Nanobody variants against the bacterial UPF0235 protein BHV42_02365

The starting design was a 120-residue nanobody (VHH), modelled with its three CDR loops against several strands and an adjoining loop of the bacterial UPF0235 protein BHV42_02365. All structures and binding changes here were computed, and none was measured.

Target sequence: MLKATKDGQVLLLRISPNASKNKIIKTSDGIKIKITAQPIDGKANKALIEFLSKQFKVPKSYFEIIRGETSKDKSVLINNIDAEKVNQINEMLNNIK

Starting design: ELQLVESGGGLVQAGGSLTVSCAASGDISRYILMGWSRQAPGKERELVAEIYDSGFTIYADTVKGRFTISRDNAKNTLYLQMNSLKPEDTAMYYCAAIGTKRYSGGKIHWGQGTQVTVSG

The predicted pose of the binder on its target:
Amino acid sequence: MLKATKDGQVLLLRISPNASKNKIIKTSDGIKIKITAQPIDGKANKALIEFLSKQFKVPKSYFEIIRGETSKDKSVLINNIDAEKVNQINEMLNNIK
Amino acid sequence: ELQLVESGGGLVQAGGSLTVSCAASGDISRYILMGWSRQAPGKERELVAEIYDSGFTIYADTVKGRFTISRDNAKNTLYLQMNSLKPEDTAMYYCAAIGTKRYSGGKIHWGQGTQVTVSG
Repeated sequence: MLKATKDGQVLLLRISPNASKNKIIKTSDGIKIKITAQPIDGKANKALIEFLSKQFKVPKSYFEIIRGETSKDKSVLINNIDAEKVNQINEMLNNIK
Repeated sequence: ELQLVESGGGLVQAGGSLTVSCAASGDISRYILMGWSRQAPGKERELVAEIYDSGFTIYADTVKGRFTISRDNAKNTLYLQMNSLKPEDTAMYYCAAIGTKRYSGGKIHWGQGTQVTVSG
């Protein structure tokens, strides 16, 4: 679920690199993102933003990793999205599996 | 430039309680995320607790239920209440304020740390 802040919406997630396919998975521990990129974080972070941008239909420039740049556990800020988009994203995340 | 100064560390017996504080030189309401991390000798710094401007909190599993993070924007201070302390909580505790590129310059500001030692 997205968490509202004064600067935008924050998504808490865990990255699983070196996957065979990019995919969002809901686990008992929260949201996991499988990313095909190598665990060298510059490329994995770029691939993550590109993937989320496509999944949520939000421009890449609206995303910022605010915590966990070099960690598997990340906080990703999504700015400039309205309440309708927030509801759409939360619905998508709730409906995974 | 935001300056963060931790205080309140010390020696405490196992099972005891301690509050550490982090005083900021400027307005912490500008930072959507603040937190505490700790580093024991020979180990990497690890996240302990975070608090968002909304009041939403995150805790490491090892401290959940025992530690409470809070922030007082009027006093520009972040707190960590530590209860039921264990020897494995012994570490240098660091305060951080995390900004976003758009509104706070995108910098992570760290304090110098305060030592917490739990004897047991």

Numbering runs sequentially along each chain, with no antibody scheme. In CDR1, I32 lay against target T5, K6 and D7, and L33 against target R67. In CDR2, E50 formed a salt bridge with that arginine, while Y52 touched target V10 and hydrogen-bonded to target S75. Binder D53 hydrogen-bonded to the backbone of target K6, F56 covered target K3 and L12, and I58 also met that leucine. In CDR3, T100 and Y103 contacted target D7, K101 met target E64, and R102 hydrogen-bonded to target N80.

Each step put one mutation into the template, meaning the best design up to that point. Mutations always refer to the nanobody.

Step 1. Checked T100N in silico; it looked like a binder downgrade. Threonine had hydrogen-bonded to target D7 and rested against target L77, whereas the asparagine variant could not be placed reliably. Asparagine can also form hydrogen bonds, so threonine's branched shape and methyl group may have been what mattered.

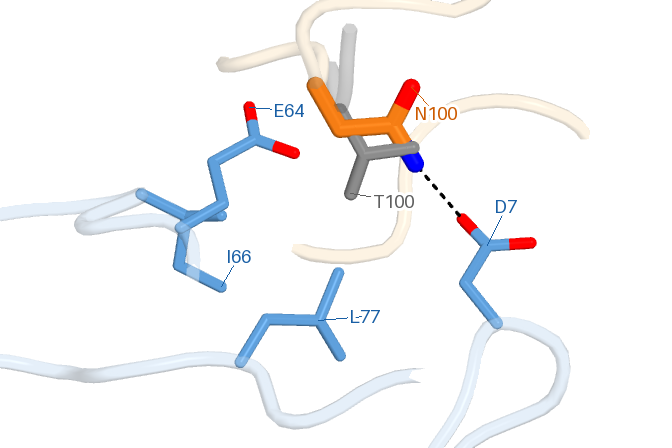
T100N, with the old side chain in gray, the new one in orange, and target D7, E64, I66 and L77 in blue. Dashes in these pictures mark polar contacts in a single prediction; a bond that most other predictions lack is treated as absent in the text.

Step 2. When K101Y was introduced into the template, predicted binding was weakened. Lysine had lain along target E64 and hydrogen-bonded to it through its own backbone. Tyrosine gave no dependable binding geometry. It has the same backbone groups, which points to the bulky ring or the lost positive charge as the likely problem.

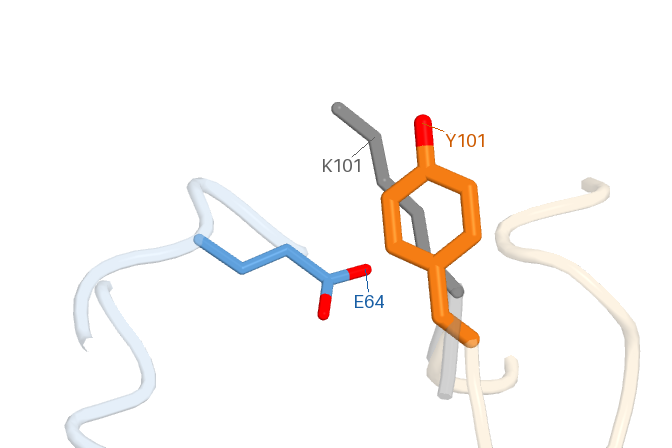
K101Y beside target E64.

Step 3. Y52V, when placed in the template, left predicted binding about where it was. Valine gave up tyrosine's contacts with target V10 and S75 and found no steady partner. However, binder E50 gained a hydrogen bond to target S75, and binder L33 and L47 picked up target I66 and R67, respectively. These gains may have offset the losses. The template kept tyrosine.

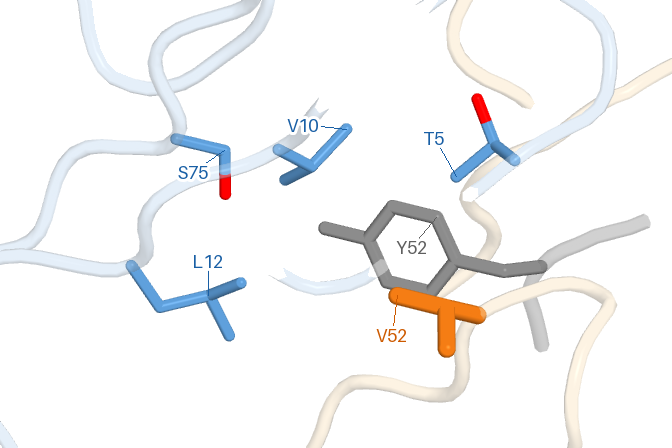
Y52V with target T5, V10, L12 and S75.

Step 4. In the I32E variant, the modelled bond with the target was far weaker than in the template. Isoleucine had fitted against target T5, K6 and D7, and with glutamate no convincing complex emerged. A carboxylate here would probably have to shed water while sitting near the negative charge of target D7.

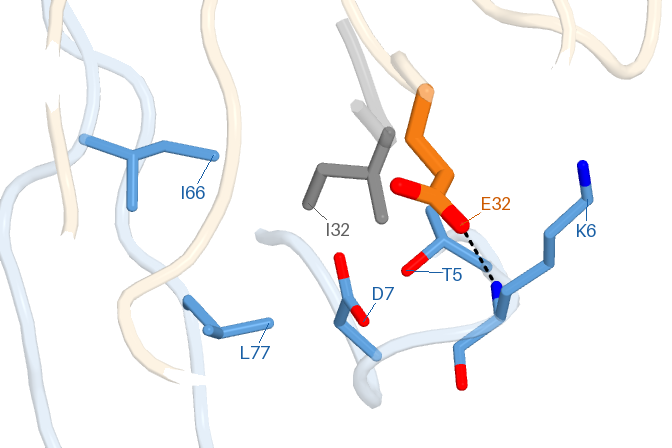
I32E among target T5, K6, D7, I66 and L77.

Step 5. Checked I32R in silico; it looked like a major downgrade. The same isoleucine packing again gave way to an uncertain placement, although arginine could in principle pair with target D7. Since both charges fared badly, the site appeared to prefer a compact, nonpolar side chain.

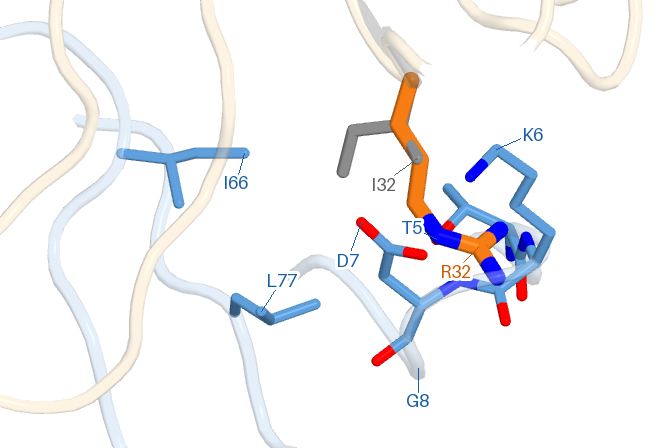
I32R laid onto the earlier design's pose, near target T5, K6, D7, I66 and L77.

Step 6. When T100G was introduced, computed binding was weakened. Glycine has no side chain to reach target D7 or L77 as threonine had, and the variant's position on the target was unresolved. It may also have loosened CDR3. Together with T100N, this suggested that threonine's particular shape was useful.

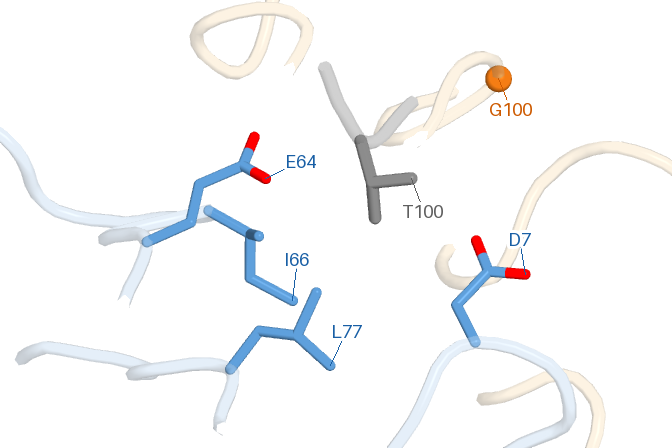
T100G superimposed on the earlier design's pose, with target D7, E64, I66 and L77.

Step 7. F56P, when placed in the template, shifted predicted binding unfavorably. The phenyl ring had covered target K3 and L12, and the proline variant had no trustworthy fit. Proline offers less surface to a leucine or a lysine's hydrocarbon stem, and it constrains the backbone. Either effect could have contributed.

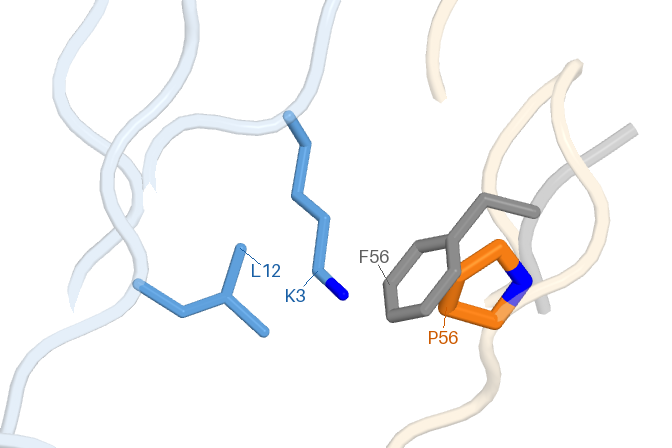
F56P next to target K3 and L12.

Step 8. In the Y52I variant, predicted binding was about as strong as in the template. Isoleucine touched target K3, T5 and V10 but could not hydrogen-bond to target S75. As with valine, binder E50 took up that bond, perhaps compensating, while binder T100 lost its hydrogen bond to target D7. The starting design remained the template.

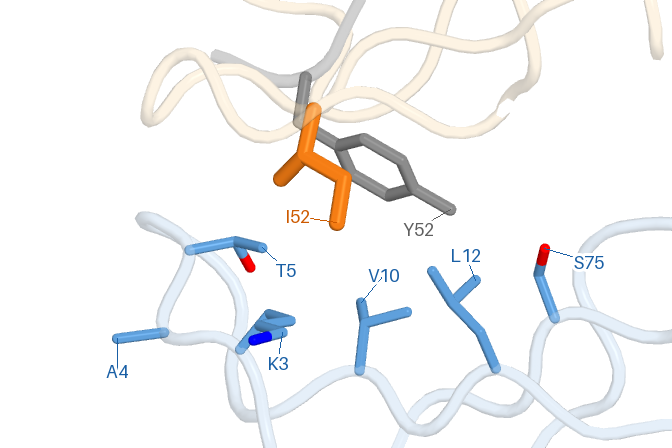
Y52I with target K3, T5, V10 and S75 among its neighbors.

Step 9. Checked Y103K in silico; it looked like a binder upgrade. Tyrosine had only leaned on target D7, while lysine kept that contact and added a salt bridge, the likeliest source of the gain. Among other shifts, binder S54 gained a hydrogen bond to the backbone of target A4, and binder T100 lost its own to target D7. Y103K was carried forward.

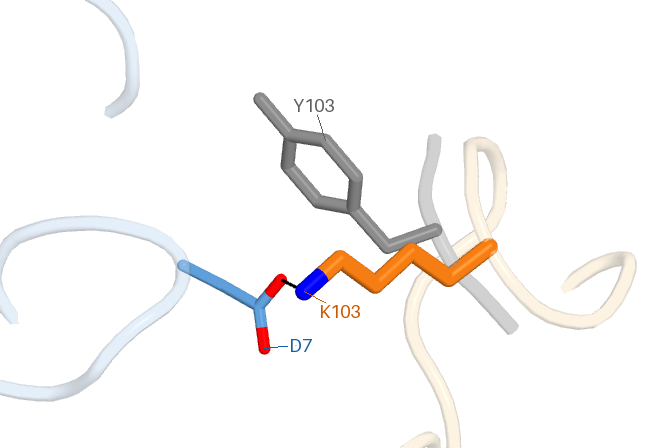
Y103K beside target D7.

Step 10. When K101R was introduced into the new template, predicted binding was essentially unchanged. Arginine preserved both the packing and the backbone hydrogen bond with target E64. It added a hydrogen bond to the backbone of target F63, without evident benefit. Either long, positive side chain seemed acceptable, and lysine stayed.

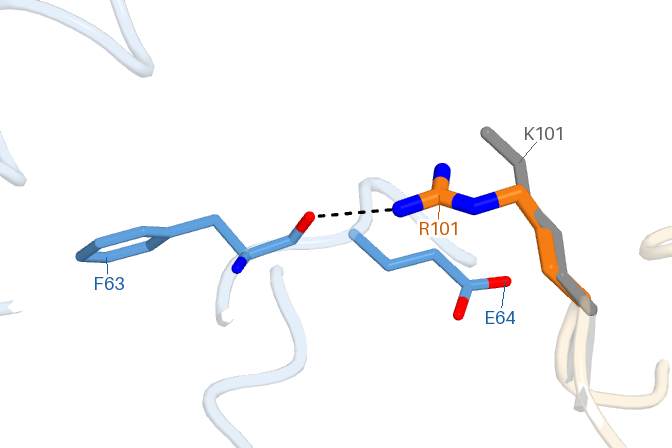
K101R with target F63 and E64.

Step 11. K101N, when placed in the template, shifted computed binding sharply for the worse. Lysine's contacts with target E64 gave way to a complex that could not be modelled with confidence. With arginine tolerated and both neutral replacements disfavored, length and positive charge probably mattered beside this glutamate.

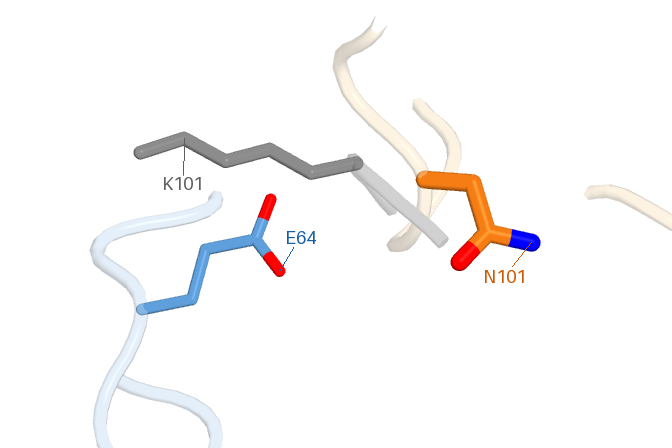
K101N near target E64.

Step 12. In the I98F variant, the modelled bond was about as strong as in the template. Isoleucine had only grazed target I66, whereas the larger ring rested on target R67. Other contacts came and went, including loss of the hydrogen bond from binder S54 to target A4, so the changes may have cancelled. The mutation was not kept.

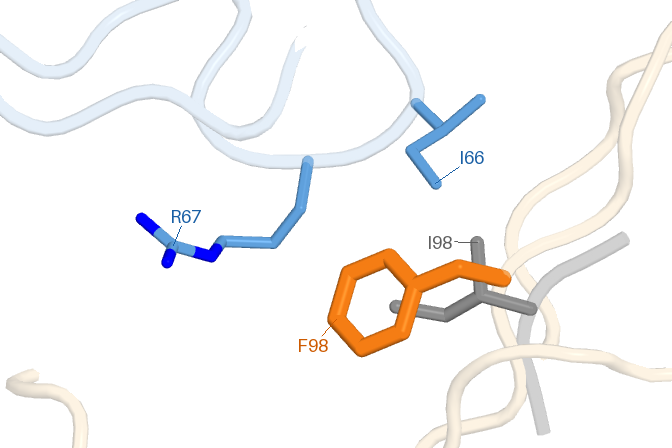
I98F alongside target I66 and R67.

Step 13. Checked F56Q in silico; it looked like a large downgrade. Where phenylalanine had spanned target K3 and L12, glutamine yielded no reliable arrangement. A flexible, polar amide was presumably a poor substitute for a flat, hydrophobic face over that patch.

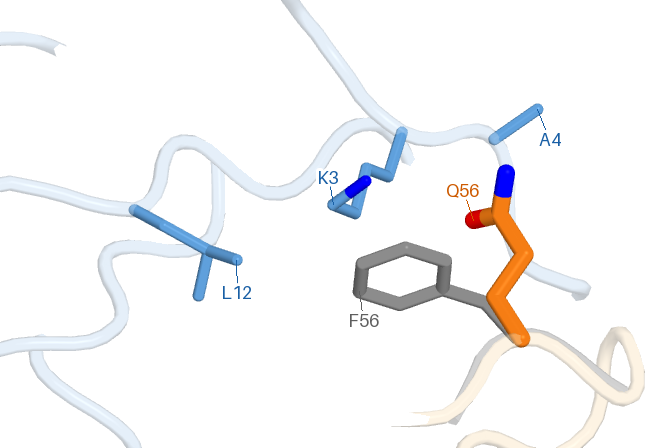
F56Q with target K3, A4 and L12.

Step 14. When F56Y was introduced, predicted binding was greatly weakened. Tyrosine only adds a hydroxyl to the ring that had covered target K3 and L12, yet the variant's placement became uncertain. The hydroxyl may have lacked room or a partner, but the contacts did not explain so large an effect.

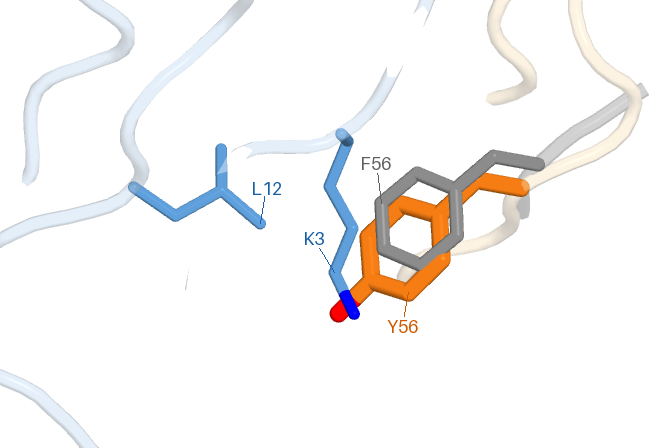
F56Y beside target K3 and L12.

Step 15. K103H, when placed in the template, shifted predicted binding unfavorably. Histidine hydrogen-bonded to target D7 but lost lysine's packing and salt bridge there. Histidine is mostly uncharged at neutral pH, so this supported the idea that the charge pair was worth more than a hydrogen bond alone.

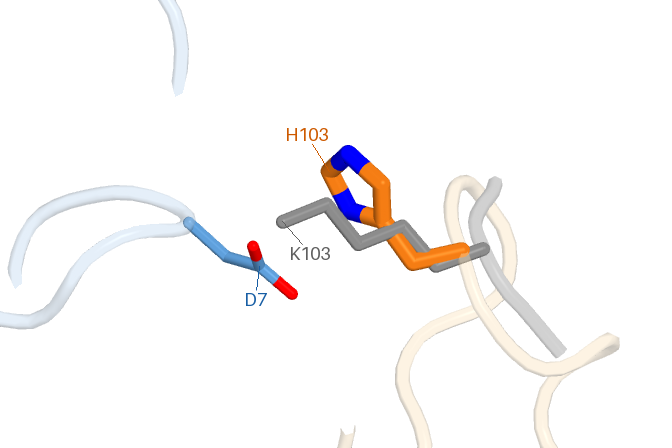
K103H next to target D7.

Step 16. In the K103G variant, the computed bond was weaker than in the template. Glycine hardly reached target D7, and the salt bridge was gone. A new backbone hydrogen bond from binder R30 to target K6 apparently did not make up for it. Lysine had now outranked tyrosine, histidine and glycine, consistent with a preference for positive charge.

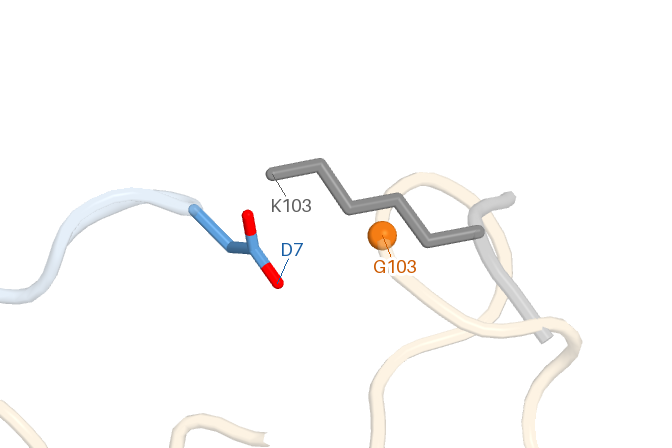
K103G near target D7.

Step 17. Checked Y52F in silico; it looked like a binder downgrade. The ring still met target T5 and V10, but the hydrogen bond to target S75 went with the hydroxyl. Valine and isoleucine had lost it without a predicted penalty, though in the earlier template and with binder E50 stepping in. No such replacement appeared here, which may explain the difference.

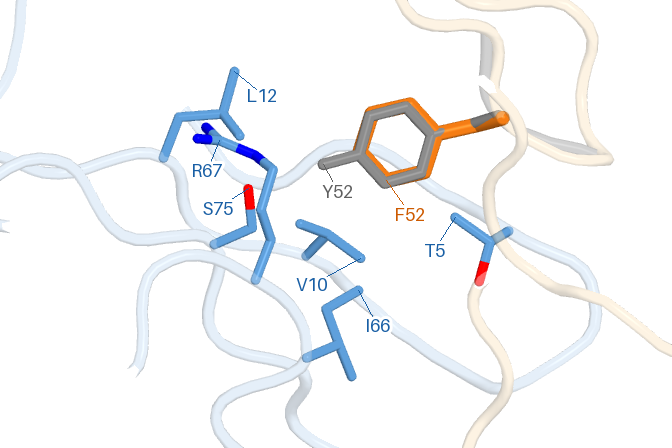
Y52F among target T5, V10, L12, I66, R67 and S75.

Step 18. When S54L was introduced into the template, predicted binding was improved. Serine's hydrogen bond to the backbone of target A4 was exchanged for leucine packing across target A4, T5 and K6. Binder D53 also regained contact with target T5. The broader coverage plausibly outweighed a polar bond that water could also supply. S54L joined Y103K in the template.

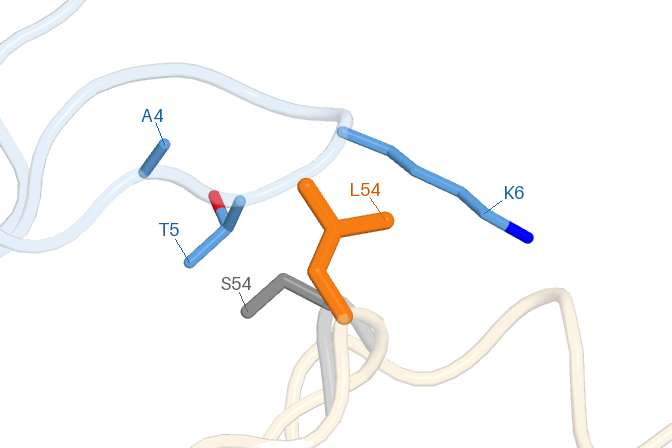
S54L with target A4, T5 and K6.

Step 19. I58N, when placed in the template, shifted predicted binding favorably. Asparagine touched target L12, as isoleucine had. Binder L33 regained contact with target R67, while binder D61 came near target D29, a pairing of like charges that would not normally help. These contacts offered no clear reason for the gain. The mutation was kept.

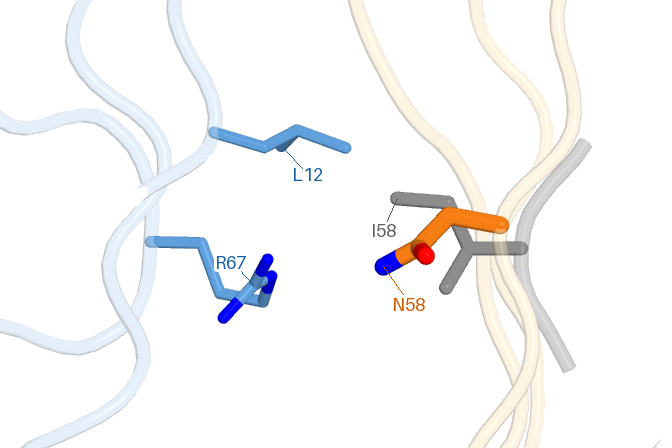
I58N beside target L12 and R67.

The best design overall was S54L+I58N+Y103K. It had a confidently modelled interface and was predicted to bind far better than the start.

Final design: ELQLVESGGGLVQAGGSLTVSCAASGDISRYILMGWSRQAPGKERELVAEIYDLGFTNYADTVKGRFTISRDNAKNTLYLQMNSLKPEDTAMYYCAAIGTKRKSGGKIHWGQGTQVTVSG

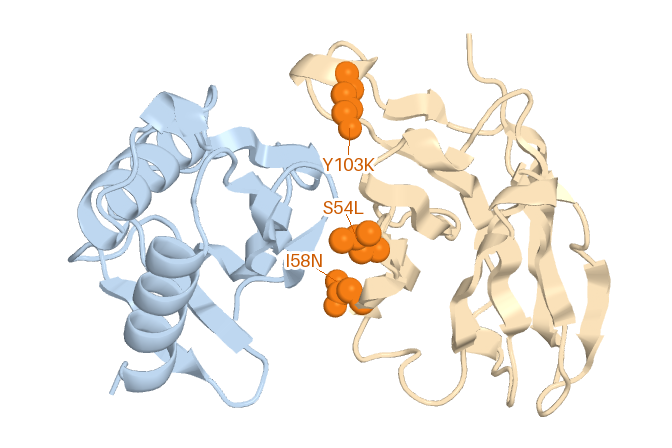
The whole final complex, with the target in pale blue, the binder in pale orange, and the S54L, I58N and Y103K side chains as orange spheres.

Against this target, the predictions favor close nonpolar packing along the stretch from target K3 to L12. That means isoleucine at binder position 32, leucine at 54 and phenylalanine at 56. Binder position 52 takes tyrosine or a branched aliphatic residue, apparently provided something still hydrogen-bonds to target S75. Asparagine is preferred to isoleucine at binder position 58, for unclear reasons.

They also favor long, positive side chains opposite the target's acidic residues: lysine at binder position 103 for target D7, and lysine or arginine at 101 for target E64, with threonine retained at 100. The salt bridge from binder E50 to target R67 was present in both the starting and final designs, though its value was not tested. On the binder, the changes predicted to hurt are a charge at 32, proline or added polarity at 56 (even one hydroxyl), phenylalanine at 52, glycine or asparagine at 100, and loss of the positive charge at 101 or 103.